Scientist: The target is a PAAR domain-containing protein from Morganella psychrotolerans, possibly a single domain of it: MNQQKFIIKNDSTNTNGTVLSGHLIAKQKEEIAYLGDAVYCPRCDSTGVITEASPMMKIQGVPVALEGYQVDCDCSGGCILVAKN

The site spans several strands and loops, and the starting binder is this nanobody: DVQLVESGGGLVQPGGSLRLSCAYSGSTSNIQVMDWYRQAPGKERELVAGIYFGGSGYADSTNYADSVKGRFTISRDSAKNTVYLQMNSLKPEDTAVYYCNAVTLYGRIRSKYWGQGTQVTVSS

Predicted structure:
Amino acid sequence: MNQQKFIIKNDSTNTNGTVLSGHLIAKQKEEIAYLGDAVYCPRCDSTGVITEASPMMKIQGVPVALEGYQVDCDCSGGCILVAKN
Amino acid sequence: DVQLVESGGGLVQPGGSLRLSCAYSGSTSNIQVMDWYRQAPGKERELVAGIYFGGSGYADSTNYADSVKGRFTISRDSAKNTVYLQMNSLKPEDTAVYYCNAVTLYGRIRSKYWGQGTQVTVSS
């Protein structure tokens, strides 16, 4: 099974941060995170943004974010996205 | 190359209200996040509230520091390129300089822009 998971609003980061925004599309119950969605980082008390996108998947013209993708925040080196489950 | 101008600060009694405005201009189509921070004398700057711009067909998302939840509301009027912070039930502890902050993303490059700040003083 491919272990690359989509990121949704309220998912985490490796610094215990929280994905703050996402996009609700028709059939989906969860808000899917895209490139540019906001992420809170408690380590540096800042709002970062997702800066990586899937090269193969776009929803409504916007690339989706996957587990392990980079968040650019005020912390040196930023942080990475962690999917729930 | 985003310019931010805060306004609406002032002196108010405890229990009072103020509405802060942050007008943004320049390369505004790349803005992903507008935040309000505050800094009281002798304290570190702290994040107060954020509004996260939704794309076409999607609502904005918001978040608040615990100390202001239920009292402060962030909103925007995109036609006026302005973000607001409505502050109700103000307390002396809310006394600070309030700063507007914009976070942009162009390609994969994040940039941050700051306003000059507006003073809020809550005093009996």

Numbering is sequential along each chain, with no antibody scheme. How do the two meet?

Colleague: The structures are predicted and every binding outcome is computed from them, so nothing here is measured. The binder's CDR1 reaches target T47 and V49, CDR2 lies against target L20, S21, H23 and A38, and CDR3 pairs R110 and K112 with an acidic patch at target D72 and D74. This design is our initial baseline.

Scientist: What does Y58Q+G107L+R108K+K112S do to the binder?

Colleague: Computed binding goes down sharply. In the baseline, Y58 rests on target H23, R108 hydrogen-bonds to the backbone of target T51, and K112 forms a salt bridge with target D74. Serine cannot keep that bridge, but the mutant has no reliable pose, and no single mutation can be blamed.

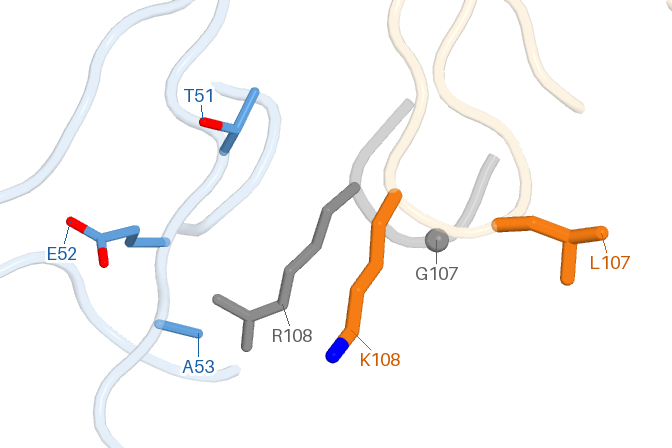
R108K and G107L overlaid on the baseline pose near target T51, E52 and A53, with old side chains gray, new ones orange and target residues blue. Dashes in these pictures mark polar contacts in a single prediction; some don't hold up in repeat predictions, and the text doesn't count them.

Scientist: And R108Y alone?

Colleague: The modelled interaction is about as strong as before. This CDR3 position trades its hydrogen bond for packing against target L35 and T51, suggesting its charge is dispensable. The baseline stays.

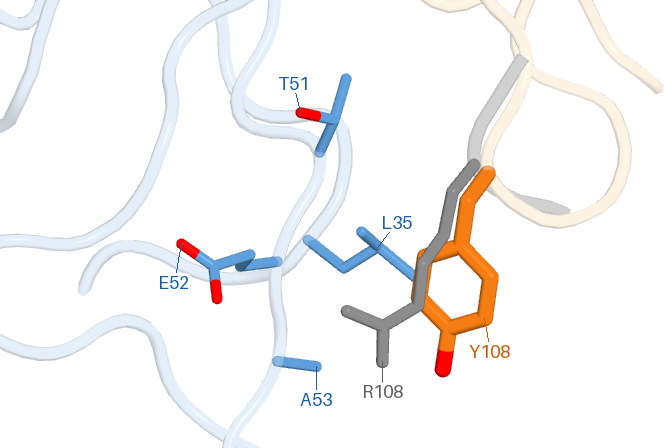
R108Y beside target L35 and T51.

Scientist: How about V33P+Y52K+G55K+Y58V?

Colleague: It makes the modelled interaction far weaker, with no dependable placement. V33 lies against target T47 in the baseline, and Y52 against target L20, S21 and A38. Removing both CDR2 rings may cost packing, and proline may distort CDR1, but these effects cannot be separated.

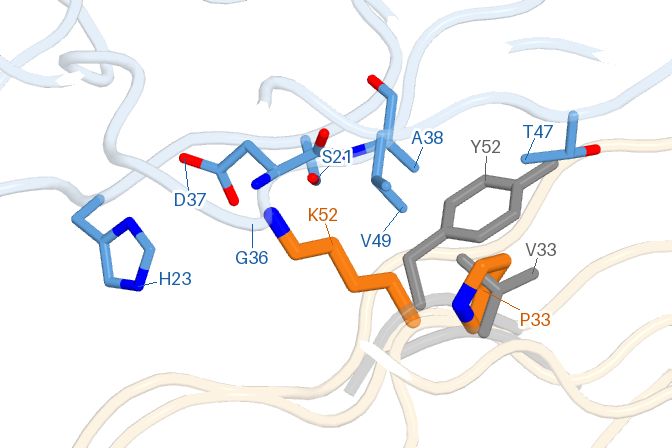
Y52K and V33P overlaid on the baseline pose near target S21, A38 and T47.

Scientist: What if CDR1's acid is lengthened, with D35E?

Colleague: Computed binding holds roughly level. Glutamate keeps the hydrogen bond to target T47 and adds packing there. Contacts appear in CDR2 and CDR3 while the binder's framework residues L47 and N63 lose theirs, so the changes may cancel. The baseline keeps D35.

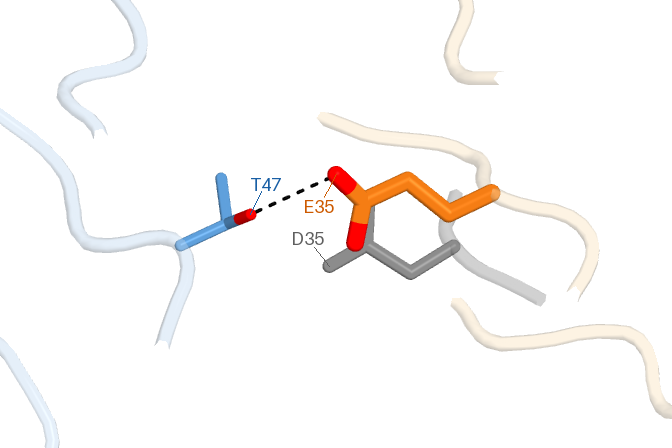
D35E beside target T47.

Scientist: What happens with Q32H+L105Y+R110L+K112N?

Colleague: Computed binding goes far down. The baseline's R110 forms salt bridges with target D72 and D74 and hydrogen-bonds to the backbone of target D72 and C73. Leucine can do neither, and K112N removes another positive charge. That is a plausible cause, though the pose is uncertain and the other mutations may contribute.

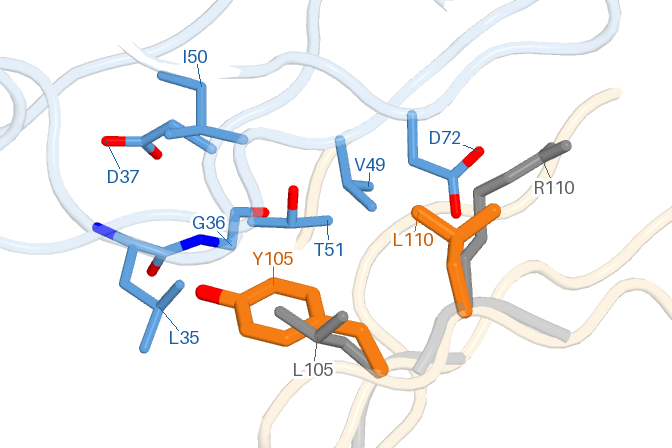
R110L and L105Y overlaid on the baseline pose near target L35, V49 and D72.

Scientist: And Y52F+Y58R+G107K+R108A?

Colleague: There is little change in computed binding, and none is carried forward. F52 still covers target L20 and A38, suggesting the ring matters more than its hydroxyl. R58 hydrogen-bonds to target H23 and the G22 backbone and pairs with target D37. In CDR3, K107 finds no steady partner and A108 loses the bond to target T51, perhaps offsetting those gains.

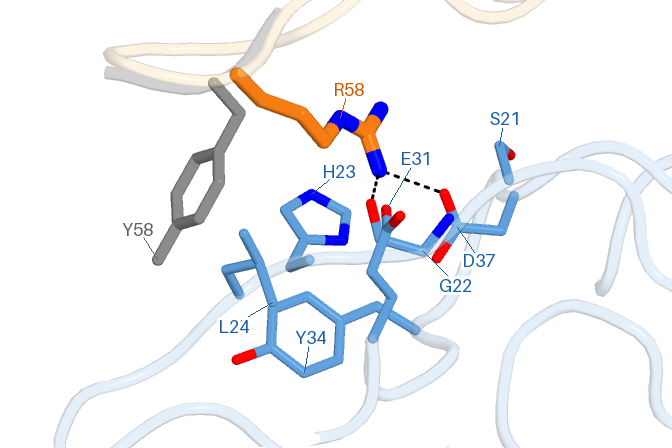
Y58R near target G22, H23 and D37.

Scientist: What does V103I do in CDR3?

Colleague: Computed binding goes up, and this becomes the baseline. Valine only grazes target T47 and V49, whereas isoleucine settles against T47, its extra carbon probably filling a gap. Binder Q32 loses its packing on target V49, and R110 gains a hydrogen bond to the target T47 backbone. That bond also appears in earlier neutral mutants, so the new packing seems the likelier explanation.

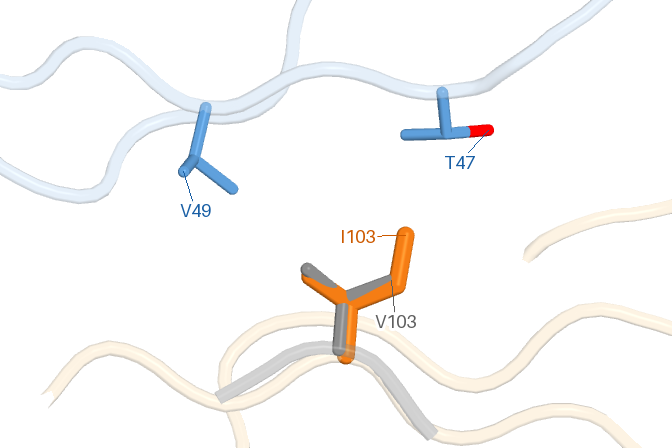
V103I beside target T47 and V49.

Scientist: With I103 in place, what about G55P?

Colleague: The modelled interaction gets much weaker, and no trustworthy pose emerges. G55 has no steady target contact, so lost contacts don't explain it. Proline restricts the backbone and may disturb CDR2 in this particular sequence.

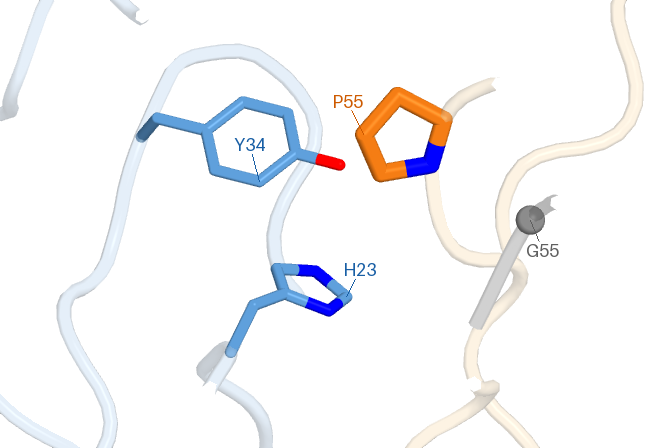
G55P near target H23 and Y34.

Scientist: How does Y52L+R108P+R110D+K112W fare?

Colleague: Computed binding goes down steeply. R110D puts a negative charge where arginine meets the target's acidic patch, and K112W removes a salt bridge to target D74. Repulsion is a reasonable inference, but without a credible pose, the lost Y52 ring and the CDR3 proline remain suspects too.

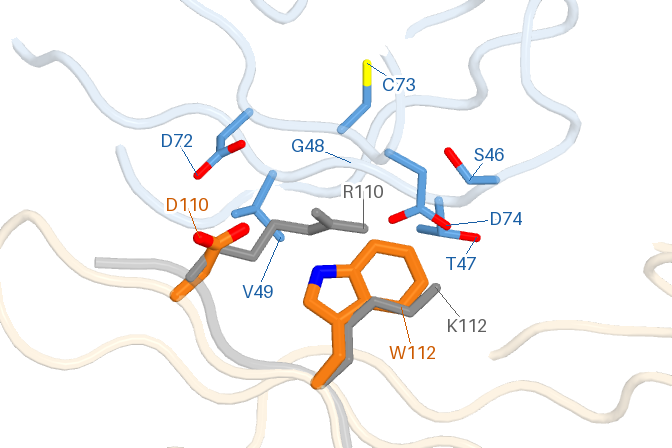
R110D and K112W overlaid on the baseline pose near target D72, C73 and D74.

Scientist: And Q32Y+V33Y+G54F+R108Q?

Colleague: The result is a far weaker modelled interaction, with no settled pose. Binder Q32, G54 and R108 only brush the target in the baseline, while V33 sits against target T47. The added rings may crowd the interface or reshape the loops, though the contacts don't settle it.

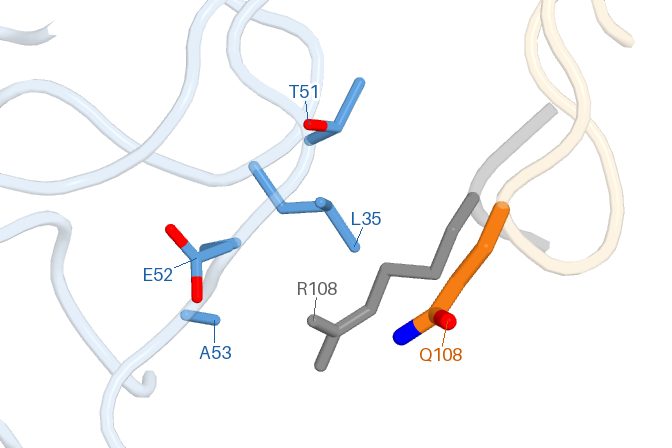
R108Q overlaid on the baseline pose near target L35 and T51.

Scientist: What about V33Q+Y52D+G54A+K112R?

Colleague: Computed binding goes down a long way, and the placement is unreliable. K112R preserves the charge facing target D74, but Y52D replaces a ring on target L20 and A38 with a short acid. That seems ill suited to a nonpolar patch, although its effect is not isolated.

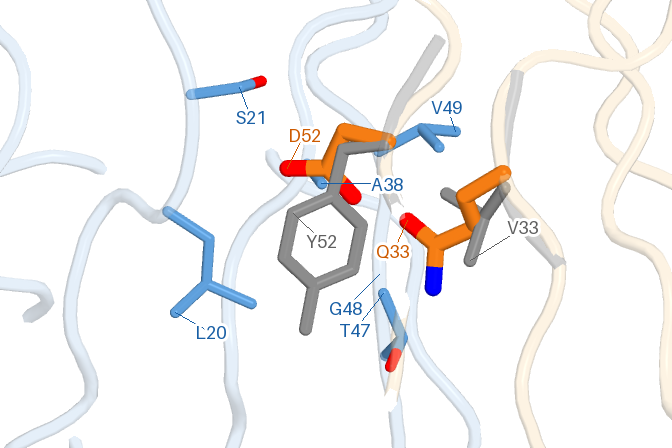
Y52D and V33Q overlaid on the baseline pose near target L20, A38 and T47.

Scientist: What comes of D35N+Y52N+Y58L+R108Y?

Colleague: The modelled interaction gets weaker. N35 loses the hydrogen bond to target T47, although binder Y37 gains one. N52 bonds to target S21 and the backbone of G36 and A38, but gives up packing on L20 and A38. L58 shifts from target H23 to Y34, and Y108 rests on target L35 and T51. The new polar contacts may not repay the loss of the CDR2 rings.

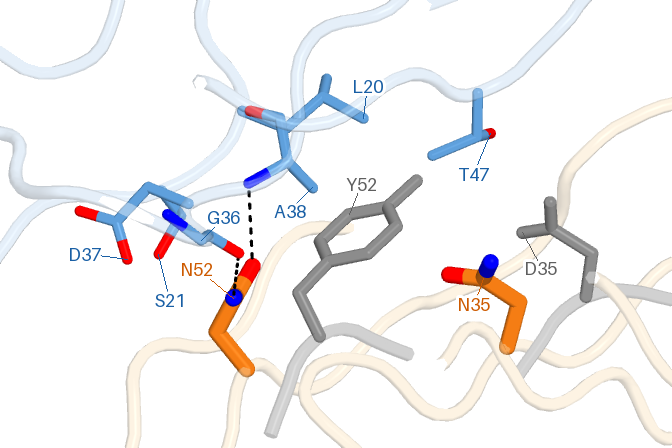
Y52N and D35N near target S21, G36, A38 and T47.

Scientist: And Q32K+D35Q+G55P+R108Y?

Colleague: The modelled interaction gets stronger, and these mutations join I103 in the baseline. K32 touches target G36, while Q35 both hydrogen-bonds to and presses against target T47. P55 nestles against target H23, Y34 and V62, where glycine had no steady contact, and Y108 covers target L35 and T51. Elsewhere, binder Y37 bonds to target T47 and Y58 reaches target L24, though binder V33, L47 and N63 lose packing and E44 approaches the like-charged target D45.

G55P alone is strongly unfavorable, so its effect appears to depend on the accompanying mutations. None of them can take the credit individually.

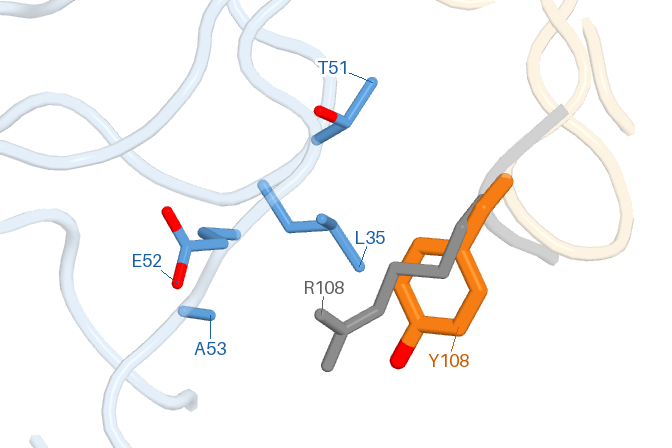
R108Y near target L35, T51, E52 and A53.

Scientist: From that baseline, what does L105Y do?

Colleague: It sends computed binding far down. The binder's leucine fits against target L35 and V49, and with tyrosine there is no convincing pose. This nonpolar spot probably lacks room for a larger, rigid ring. The same mutation may have contributed to the earlier drop alongside R110L.

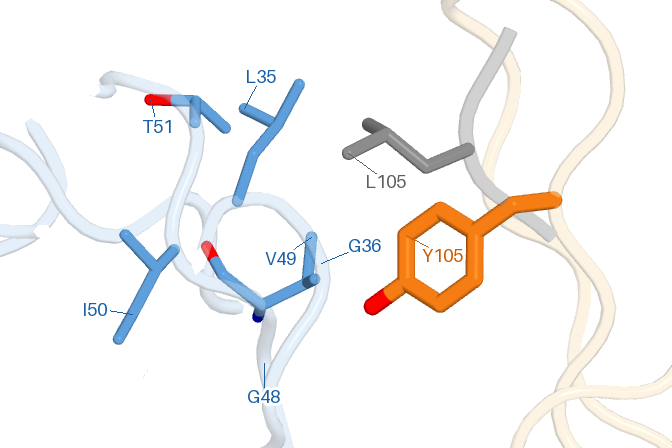
L105Y near target L35 and V49.

Scientist: How about A59L in CDR2?

Colleague: Computed binding stays about the same, so the baseline stands. The binder's backbone keeps its hydrogen bond to target H23 and adds one to the backbone of target L24. Neither uses the larger side chain.

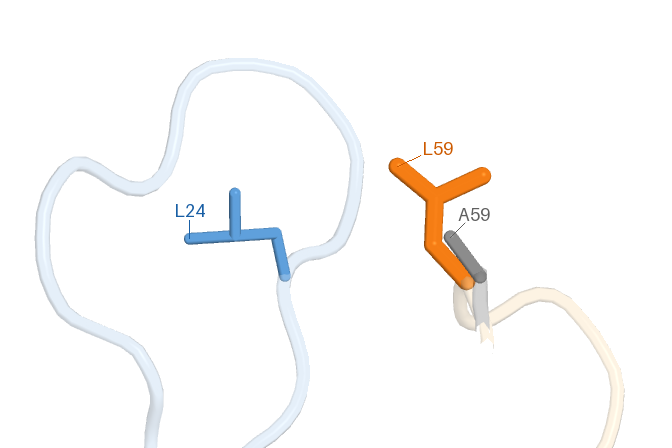
A59L beside target L24.

Scientist: And Y108F?

Colleague: The modelled interaction is essentially unchanged. Phenylalanine lies on target L35 and T51 just as tyrosine does, so the hydroxyl appears unnecessary. The baseline retains Y108.

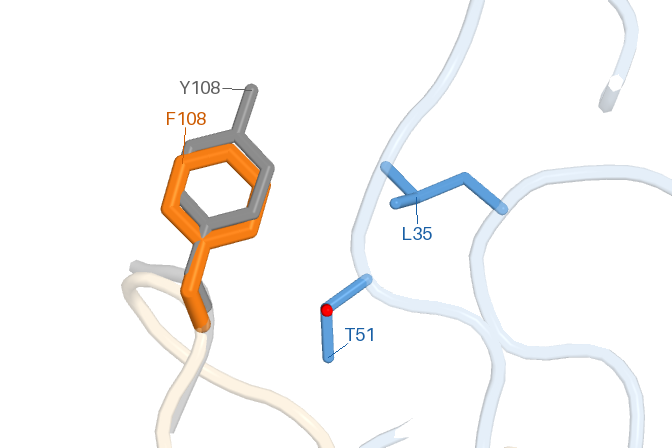
Y108F beside target L35 and T51.

Scientist: What does A59G do?

Colleague: It leaves computed binding about where it is, and is not kept. Glycine preserves the backbone hydrogen bond to target H23, though binder N63 loses its bond to target L20. A contact made through the backbone would explain why glycine, alanine and leucine all serve.

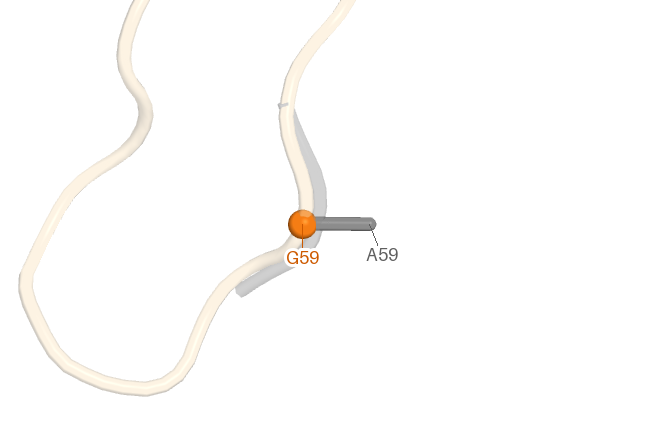
A59G, with no target residue close enough to be drawn.

Scientist: Which design comes out best overall?

Colleague: The one carrying Q32K+D35Q+G55P+V103I+R108Y. Its modelled interaction is far stronger than the starting design's, and its interface is predicted with moderate confidence.

Its sequence is: DVQLVESGGGLVQPGGSLRLSCAYSGSTSNIKVMQWYRQAPGKERELVAGIYFGPSGYADSTNYADSVKGRFTISRDSAKNTVYLQMNSLKPEDTAVYYCNAITLYGYIRSKYWGQGTQVTVSS

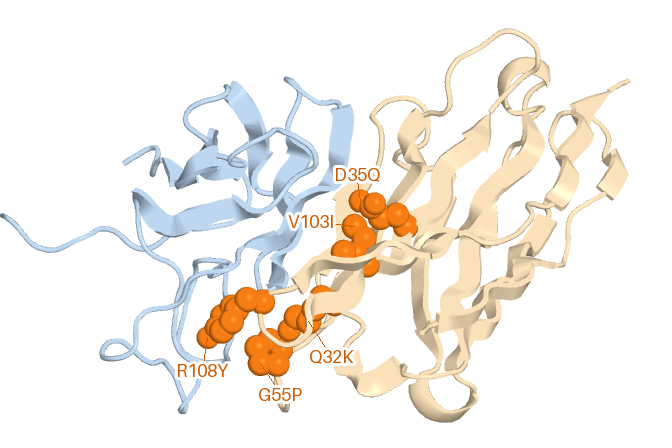
The whole final complex, with the target pale blue, the binder pale orange and side chains that differ from the start as orange spheres.

Scientist: So what does this target want from a binder?

Colleague: The predictions favor snug packing around target T47, with isoleucine at binder position 103, the only mutation to raise computed binding alone, and a hydrogen-bonding side chain at 35. They favor positive residues at binder 110 and 112 facing target D72 and D74, and leucine at 105 against target L35 and V49. In CDR2 they favor a ring at 52 over target L20 and A38, and tyrosine or perhaps arginine at 58 by target H23. The evidence for binder 52, 58, 110 and 112 comes from combined mutations, so it is less direct.

Binder position 108 accepts arginine or an aromatic ring, and 59 tolerates different sizes. Proline at 55 fits against target H23, Y34 and V62, but is favored only alongside K32, Q35 and Y108. The predictions argue against introducing that proline alone, putting tyrosine at 105, replacing the ring at 52 with a small or charged residue, or stripping the positive charge that faces the target's acidic patch.